User: A serine in an Asp-Ser-Leu motif stands out on my target, a carrier domain-containing protein from Vibrionaceae. What makes a nanobody bind better around it?

Target: MERQDAYNQMVTILKSTITVPEDIQLTENTSLRDDLGMDSLGSLTFLMELEESIDGFSINPESLEERHFSSIGAMVDYIVDNVALETAA

Starting nanobody: EVQLVESGGGLVQPGGSLRLSCAASGFDEHILLMSWVRQAPGKGLEWVATILPVIGLGDYVDSVKGRFTISRDNAKKSLYLQMNSLRAEDTAVYYCAKGPGGGPEVSFDYRGQGTLVTVSS

In silico complex, binder last:
């Protein structure tokens, strides 16, 4: 999965999970927690939507960390790293 | 198998404090919500707090914000609910549960027997 595709899908899912005003500029440095206000319930919902919507992606509980919610870029990198490991068949 | 063991409940005066513990074992996944829910006499289950342990972030129902603190123990896979400034309305059986703990279908896998908290003068 290319990183740009992961970014586009991640942002789409993010917008379907929380309300992101159109005047907020999303960048790779945007914090899911601090800038977008995700709480623990929203974070779980987002993770479940990622796994449901992104083909071949599976969350690895041993590799997912707090830092992956500190920016969009970190979450996209996590997605890319975990699609290639689970779908290489 | 998943096992949840609550403890720390008891009788406490209004304004007092209690710390509830939830020892969790048998989970296959680290990506799960753990919740505290409570059932007051004559009422249904009410969500109290949820933690996503992988990132350590807790959220609370508005009625307990600023009074209750959910936390986790490092490697012991234990959760705590520090309850301060207790009031009579907090009287309930408190359950530790796997899952979001809310919604009209309060049908979730929780193994705890609950721990009774009574706030009474």
């Amino acid at each position: 999965m290319e990183r740009q595709d992961a970014y586009n899908q991640m942002v789409t899912i993010l917008k379907s999970t929380i309300t992101v005003p159109e005047d907020i500029q999303l960048t790779e440095n945007t914090s899911l927690r601090d800038d977008l206000g995700m709480d623990s319930l929203g974070s779980l919902t987002f993770l479940m939507e990622l796994e449901e919507s992104i083909d071949g992606f599976s969350i690895n509980p041993e590799s997912l960390e707090e830092r992956h919610f500190s920016s969009i870029g970190a979450m996209v990198d996590y997605i890319v790293d975990n699609v290639a490991l689970e779908t290489a068949a | 198998e998943v096992q949840l063991v609550e403890s720390g409940g008891g009788l406490v005066q209004p304004g007092g404090s209690l710390r509830l513990s939830c020892a969790a074992s048998g989970f296959d996944e680290h990506i799960l919500l753990m919740s505290w829910v409570r059932q007051a006499p004559g009422k249904g289950l009410e969500w109290v707090a949820t933690i996503l342990p992988v990132i350590g972030l807790g959220d609370y129902v508005d009625s307990v914000k600023g009074r209750f603190t959910i936390s986790r123990d490092n490697a012991k896979k234990s959760l705590y609910l520090q309850m301060n400034s207790l009031r009579a309305e907090d009287t309930a059986v408190y359950y530790c549960a796997k899952g979001p703990g809310g919604g009209p279908e309060v049908s979730f896998d929780y193994r705890g027997q609950g721990t009774l908290v009574t706030v009474s003068s």

Advisor: The structures and binding effects I describe are plausible, but all are computed rather than measured. Numbering runs sequentially along each chain, with no antibody scheme. The starting nanobody has no reliable pose, so its contacts are unknown.

User: Rate L52M+L57Y, two changes in the binder's CDR2, as positive, negative or null for affinity.

Advisor: Negative, by prediction. The mutant has no reliable pose either, so contacts cannot explain the decline. The start remains the running best.

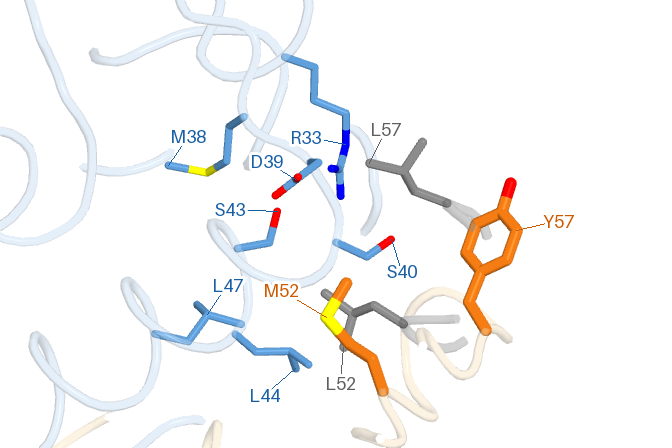
L52M+L57Y, with old side chains gray, new ones orange and target residues blue, including Arg33, Ser43 and Leu44. Dashes in these pictures mark polar contacts in a single prediction; the discussion ignores those that don't recur across predictions.

User: Describe the binding consequence of G101I, in CDR3.

Advisor: Decline, as predicted. A branched side chain replaces flexible glycine, but the pose remains uncertain and the cause unclear. The change is dropped.

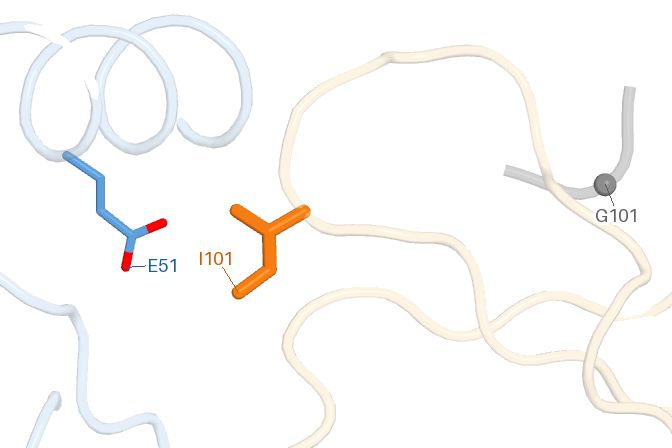
G101I near target Glu51, with the old binder laid onto the new pose.

User: L33V, in CDR1: good idea or bad idea for binding?

Advisor: Bad idea; predicted binding drops. There is still no dependable pose to say why, and the binder keeps the longer Leu33.

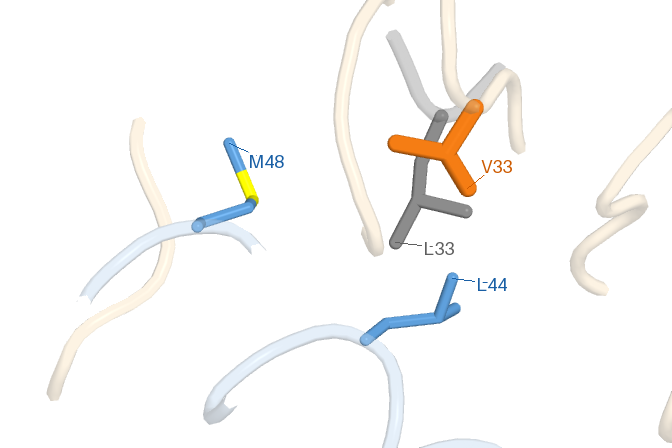
L33V near target Leu44 and Met48, with the old binder laid onto the new pose.

User: Is it correct to say that I31L, also in CDR1, outperforms the running best?

Advisor: Correct; it is predicted to bind far better and becomes the running best. A well-defined pose appears, with binder Leu31 against target Leu44, Leu47 and Ile59. Leucine branches one carbon farther from the backbone than isoleucine, which probably suits the shape of this hydrophobic patch.

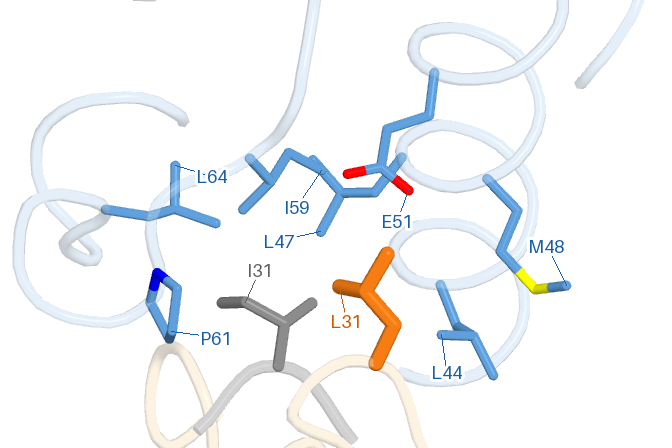
I31L with target Leu44, Leu47, Met48 and Ile59.

User: In that pose, binder His30 rests on target Pro61, while binder Val106 makes no lasting contact. Is H30Y+V106G positive, negative or null?

Advisor: Null, most likely, as predicted binding is about the same. Binder Tyr30 reaches target Ile59 as well as Pro61, but the pair brings no net gain and neither change is kept.

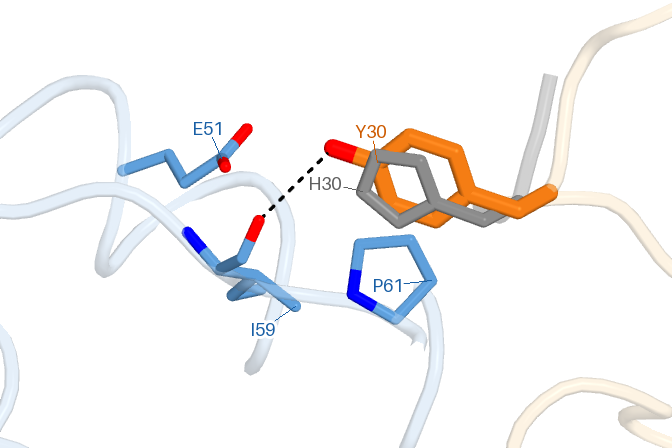
H30Y with target Glu51, Ile59 and Pro61.

User: Binder Leu52 touches target Ser43 and Leu44, and binder Leu57 touches target Arg33 and Ser40. Binder Asp59 lies against the target's like-charged Asp39 and hydrogen-bonds to Ser40, the motif serine. A verdict on L52V+L57Y+D59H?

Advisor: Decline, and a large predicted one. The pose becomes uncertain. Losing the aspartate's hydrogen bonds may contribute, though the three changes cannot be separated. All are discarded.

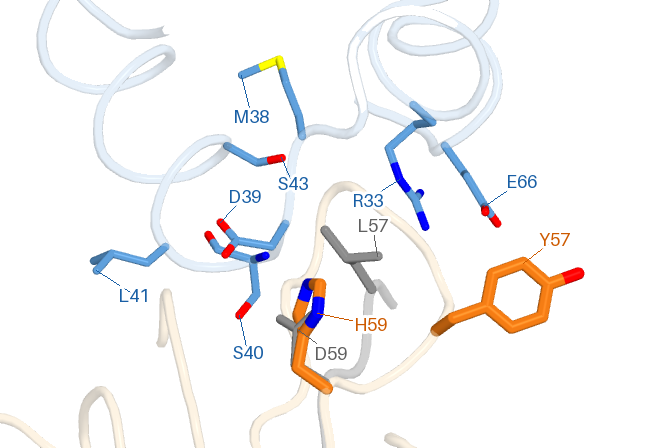
D59H+L57Y overlaid on the earlier pose, with target Arg33, Asp39 and Ser40.

User: Binder Leu57 still meets target Arg33 and Ser40, while binder Gly58 and Gly102 have no steady partners. L57M+G58A+G102Y: good idea or bad?

Advisor: Good idea; predicted affinity rises, making this the running best. Binder Met57 lies against target Arg33, Ser43 and Phe69, and the backbone of binder Ala58 hydrogen-bonds to that arginine. Binder Tyr102 grazes target Leu41, and binder Leu31 gains target Met48. Flexible methionine may help by reaching the aromatic ring, but no single change can take the credit.

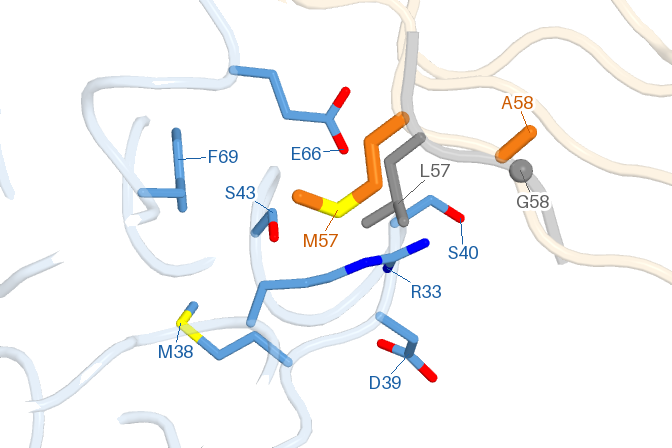
L57M+G58A with target Arg33, Ser43 and Phe69.

User: Does M57K, replacing that methionine beside target Arg33, Ser43 and Phe69, outperform the running best?

Advisor: No; it is predicted to underperform by a wide margin, with no reliable pose. Lysine is also long and flexible, so the likely problem is its positive charge beside the target's arginine. Binder Met57 stays.

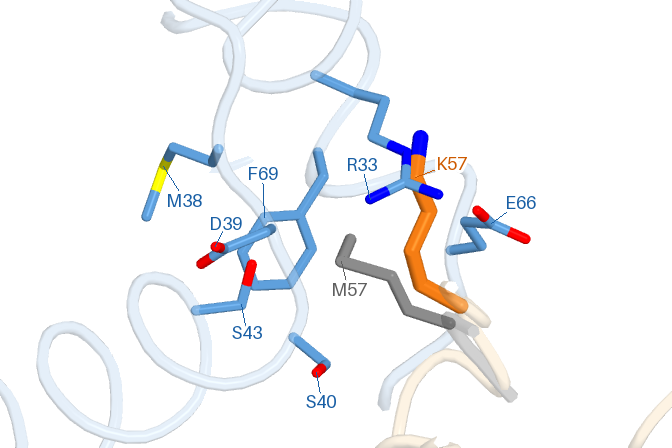
M57K overlaid on the earlier pose, with target Arg33, Glu66 and Phe69.

User: Rate H30R+L52Q. Binder His30 contacts target Pro61, and binder Leu52 contacts target Ser43 and Leu44.

Advisor: Strongly negative, by prediction. Binder Arg30 finds no steady partner, while binder Gln52 touches target Ser40 and hydrogen-bonds to Ser43. Binder Pro53 picks up target Leu44, but binder Leu31 loses target Leu47, Met48 and Ile59. The new hydrogen bond apparently cannot repay the lost hydrophobic packing, and both changes are dropped.

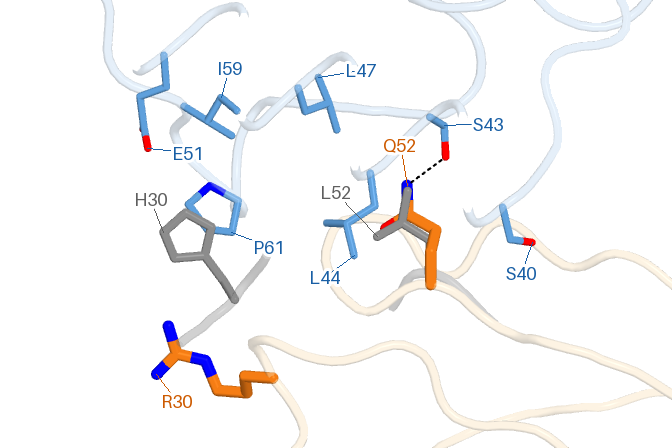
H30R+L52Q with target Ser40, Ser43, Leu44 and Pro61.

User: A verdict on L31Y+L52T+I55R? Binder Leu31 sits on target Leu47, Met48 and Ile59, binder Leu52 on target Ser43 and Leu44, and binder Ile55 on target Leu64, Glu65 and Phe69.

Advisor: Decline, predicted to be steep. No clear pose survives, plausibly because three aliphatic contacts change shape and polarity together. The running best stands.

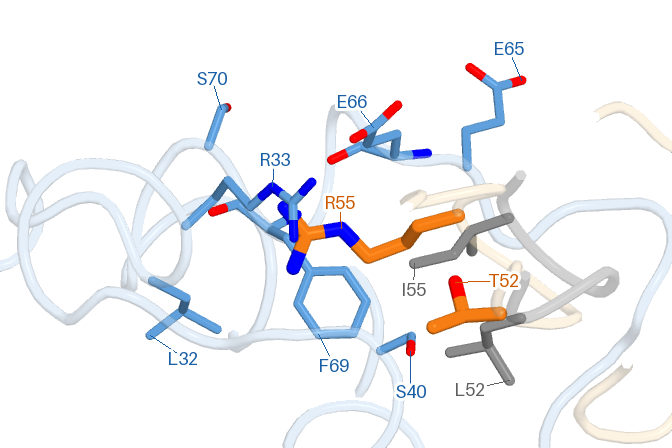
L52T+I55R overlaid on the earlier pose, with target Ser40, Glu65, Glu66 and Phe69.

User: Binder Asp59 now forms a salt bridge with target Arg33, touches Asp39 and hydrogen-bonds to the backbone and side chain of Ser40. D59R: good idea or bad?

Advisor: Bad idea; predicted binding drops sharply and the pose becomes unreliable. Although target Asp39 might seem to invite a positive charge, arginine probably repels target Arg33 and cannot accept the serine's hydrogen bonds. Binder Asp59 stays.

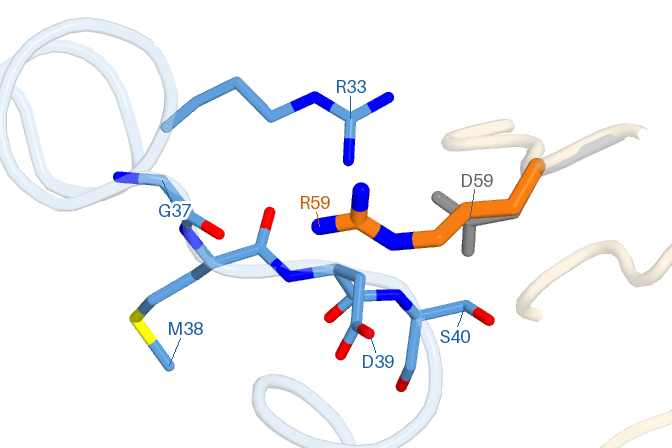
D59R overlaid on the earlier pose, with target Arg33, Asp39 and Ser40.

User: Binder His30 rests on target Pro61, and binder Leu32 only brushes target Leu44. Is it correct that H30F+L32Y outperforms the running best?

Advisor: Correct; it is predicted to bind better, and both changes carry forward. Binder Phe30 spans target Ile59 and Pro61, binder Tyr32 still just brushes target Leu44, and binder Leu31 gives up target Met48. The nonpolar ring may suit that patch. However, tyrosine at position 30 reaches the same residues without a gain when paired with V106G, so the contacts do not settle which change helps.

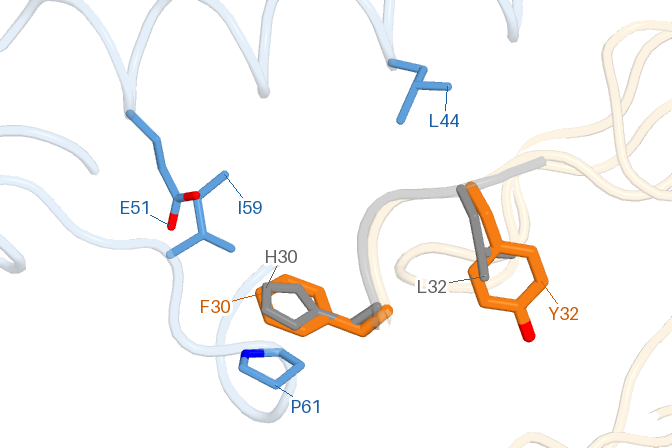
H30F+L32Y with target Leu44, Ile59 and Pro61.

User: Rate L33E+I55K. Binder Leu33 covers target Ser40, Leu41 and Leu44, while binder Ile55 meets target Leu64, Glu65, Glu66 and Phe69.

Advisor: Strongly negative, as computed, and without a dependable pose. Burying charges against leucines and phenylalanine is probably costly, even with glutamates near the lysine. Neither change is kept.

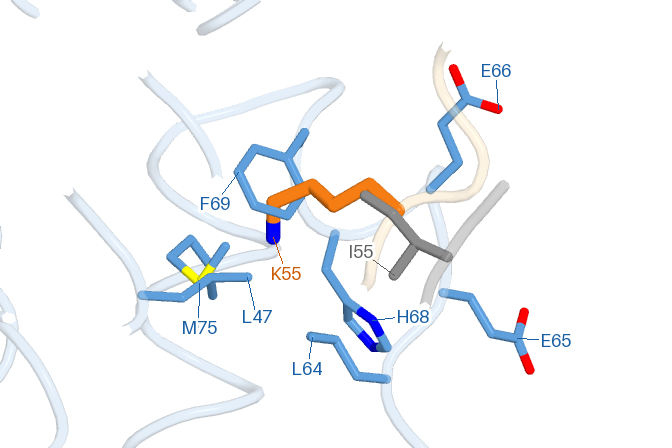
I55K overlaid on the earlier pose, with target Leu64, Glu65, Glu66 and Phe69.

User: F30L+Y32I+I55N replaces that same isoleucine, the ring on target Ile59 and Pro61, and the tyrosine skimming target Leu44. One word?

Advisor: Decline, a large one in the prediction. The mutant cannot be placed reliably and is set aside. Every mutant with a polar residue at binder position 55 fares poorly, suggesting a need for hydrophobicity, though each carries other changes too.

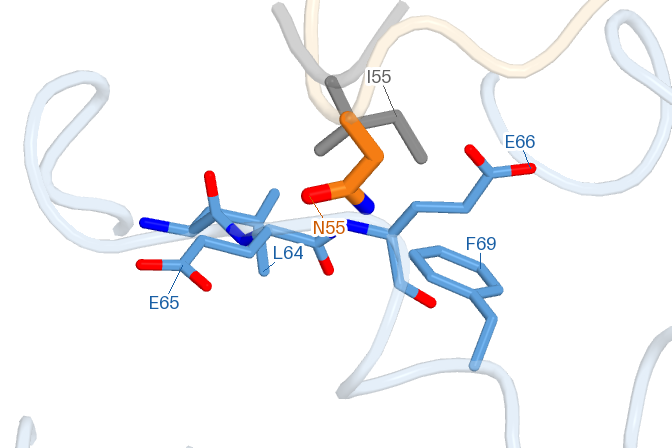
I55N overlaid on the earlier pose, with target Leu64, Glu65, Glu66 and Phe69.

User: Binder Leu33 and Leu52 share target Leu44, the first also touching Ser40 and Leu41, the second Ser43. L33F+L52F: good idea or bad?

Advisor: Bad idea; modelled binding falls a long way, leaving no clear pose. Both positions remain hydrophobic, so the rings may simply be too bulky against this target helix. The leucines stay.

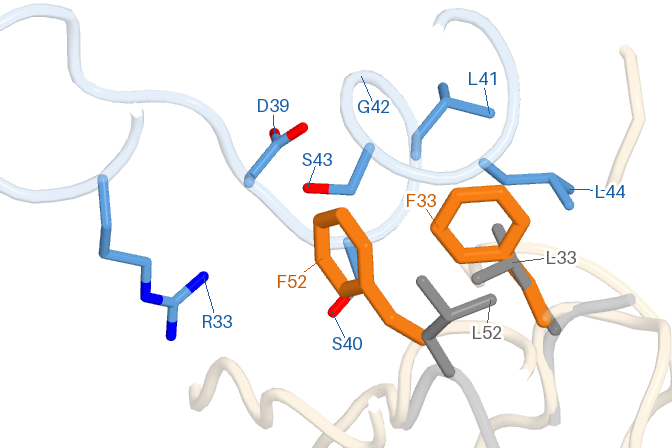
L33F+L52F overlaid on the earlier pose, with target Ser40, Leu41, Ser43 and Leu44.

User: Binder Met57 contacts target Arg33, Ser43, Glu66 and Phe69, and binder Ala58 bonds to that arginine through its backbone. Does M57H+A58W outperform the running best?

Advisor: No; it is expected to underperform badly, and its pose is uncertain. Histidine may not reproduce methionine's reach, or tryptophan may crowd the loop. Both are dropped.

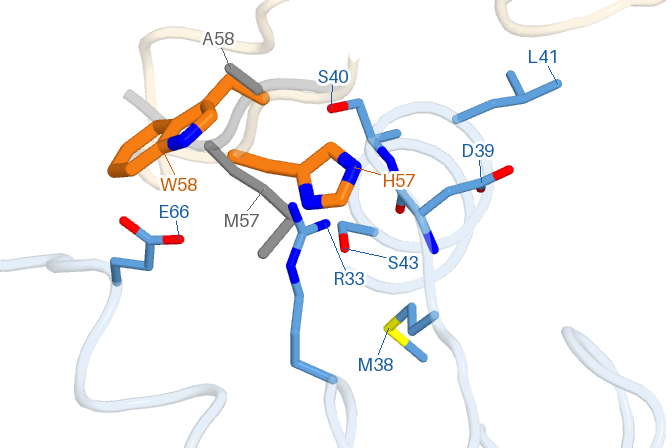
M57H+A58W overlaid on the earlier pose, with target Arg33, Ser43 and Glu66.

User: Rate L31I+L52P+Y102N. Binder Leu31 lies on target Leu44, Leu47 and Ile59, binder Leu52 on target Ser43 and Leu44, and binder Tyr102 now on target Leu41.

Advisor: Strongly negative, by prediction, with no trustworthy pose. Undoing the helpful I31L is a likely contributor, though proline could also distort CDR2 and asparagine offers less packing surface. The running best is unchanged.

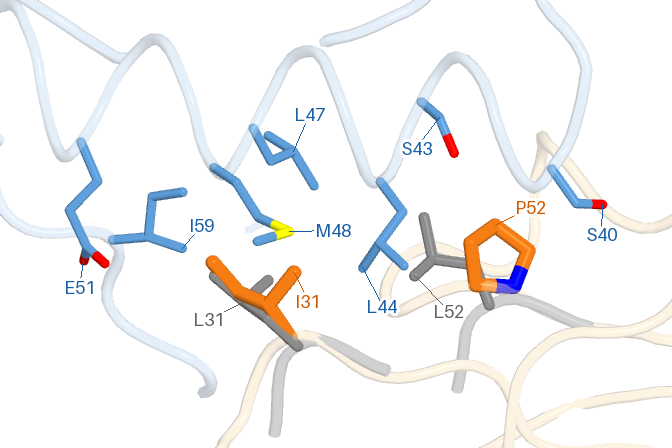
L31I+L52P with target Ser43, Leu44, Leu47 and Ile59.

User: A verdict on L31W, replacing the leucine on target Leu44, Leu47 and Ile59?

Advisor: Decline, predicted to be large. Binder Trp31 keeps those partners and adds target Met48, but binder Phe30 loses target Ile59 and binder Ile55 loses target Glu66. The large ring probably shifts the rest of the interface, so binder Leu31 stays.

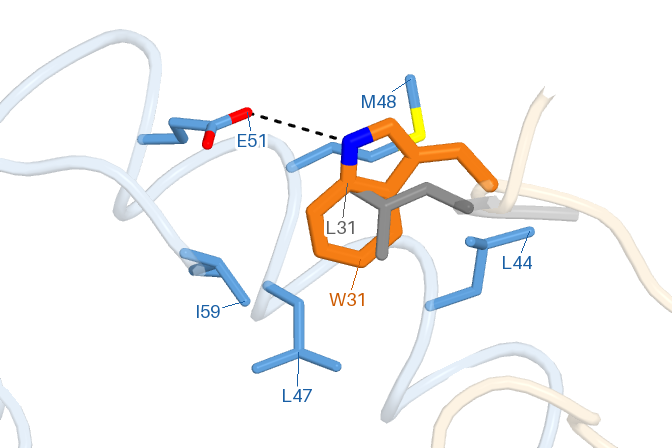
L31W with target Leu44, Leu47, Met48 and Ile59.

User: Which design is best overall?

Advisor: The one carrying H30F+I31L+L32Y+L57M+G58A+G102Y. It is predicted to bind far better than the start, with a confidently modelled interface.

Its sequence: EVQLVESGGGLVQPGGSLRLSCAASGFDEFLYLMSWVRQAPGKGLEWVATILPVIGMADYVDSVKGRFTISRDNAKKSLYLQMNSLRAEDTAVYYCAKGPGYGPEVSFDYRGQGTLVTVSS

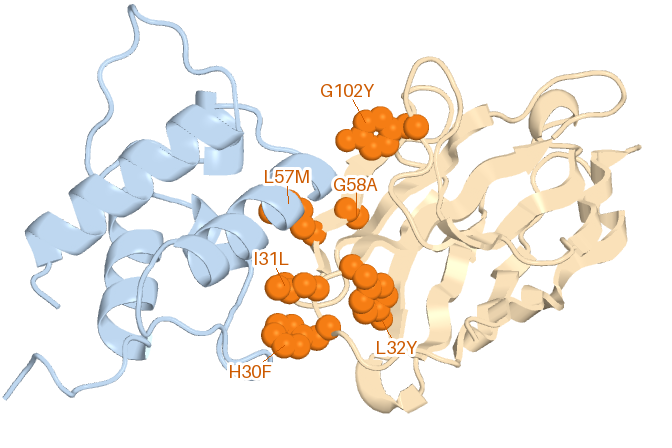
The whole final complex, with the target pale blue, the binder pale orange and side chains that differ from the start as orange spheres.

User: What does this target want from a binder?

Advisor: The predictions favor closely fitted hydrophobic side chains beside a polar anchor. The clearest preference is leucine at binder position 31, against target Leu44, Leu47 and Ile59. Binder Leu33 and Leu52 cover the helix bearing target Ser40, and binder Pro100 and Tyr102 meet target Leu41. Binder Phe30, Val54 and Ile55 extend the nonpolar surface across target Ile59, Pro61, Leu64 and Phe69, although their individual contributions are not isolated.

For the anchor, they favor binder Asp59, pairing with target Arg33 and hydrogen-bonding to target Ser40. Alongside it sit the binder's flexible, uncharged Met57 and the backbone hydrogen bond from its Ala58.

They disfavor positive charge at binder positions 57 and 59, and isoleucine or tryptophan at 31. Less directly, the combined changes argue against polar replacements at 33, 52 and 55 and bulky rings at 33, 52 and 58. An added contact is not expected to help if it unseats the packing around it.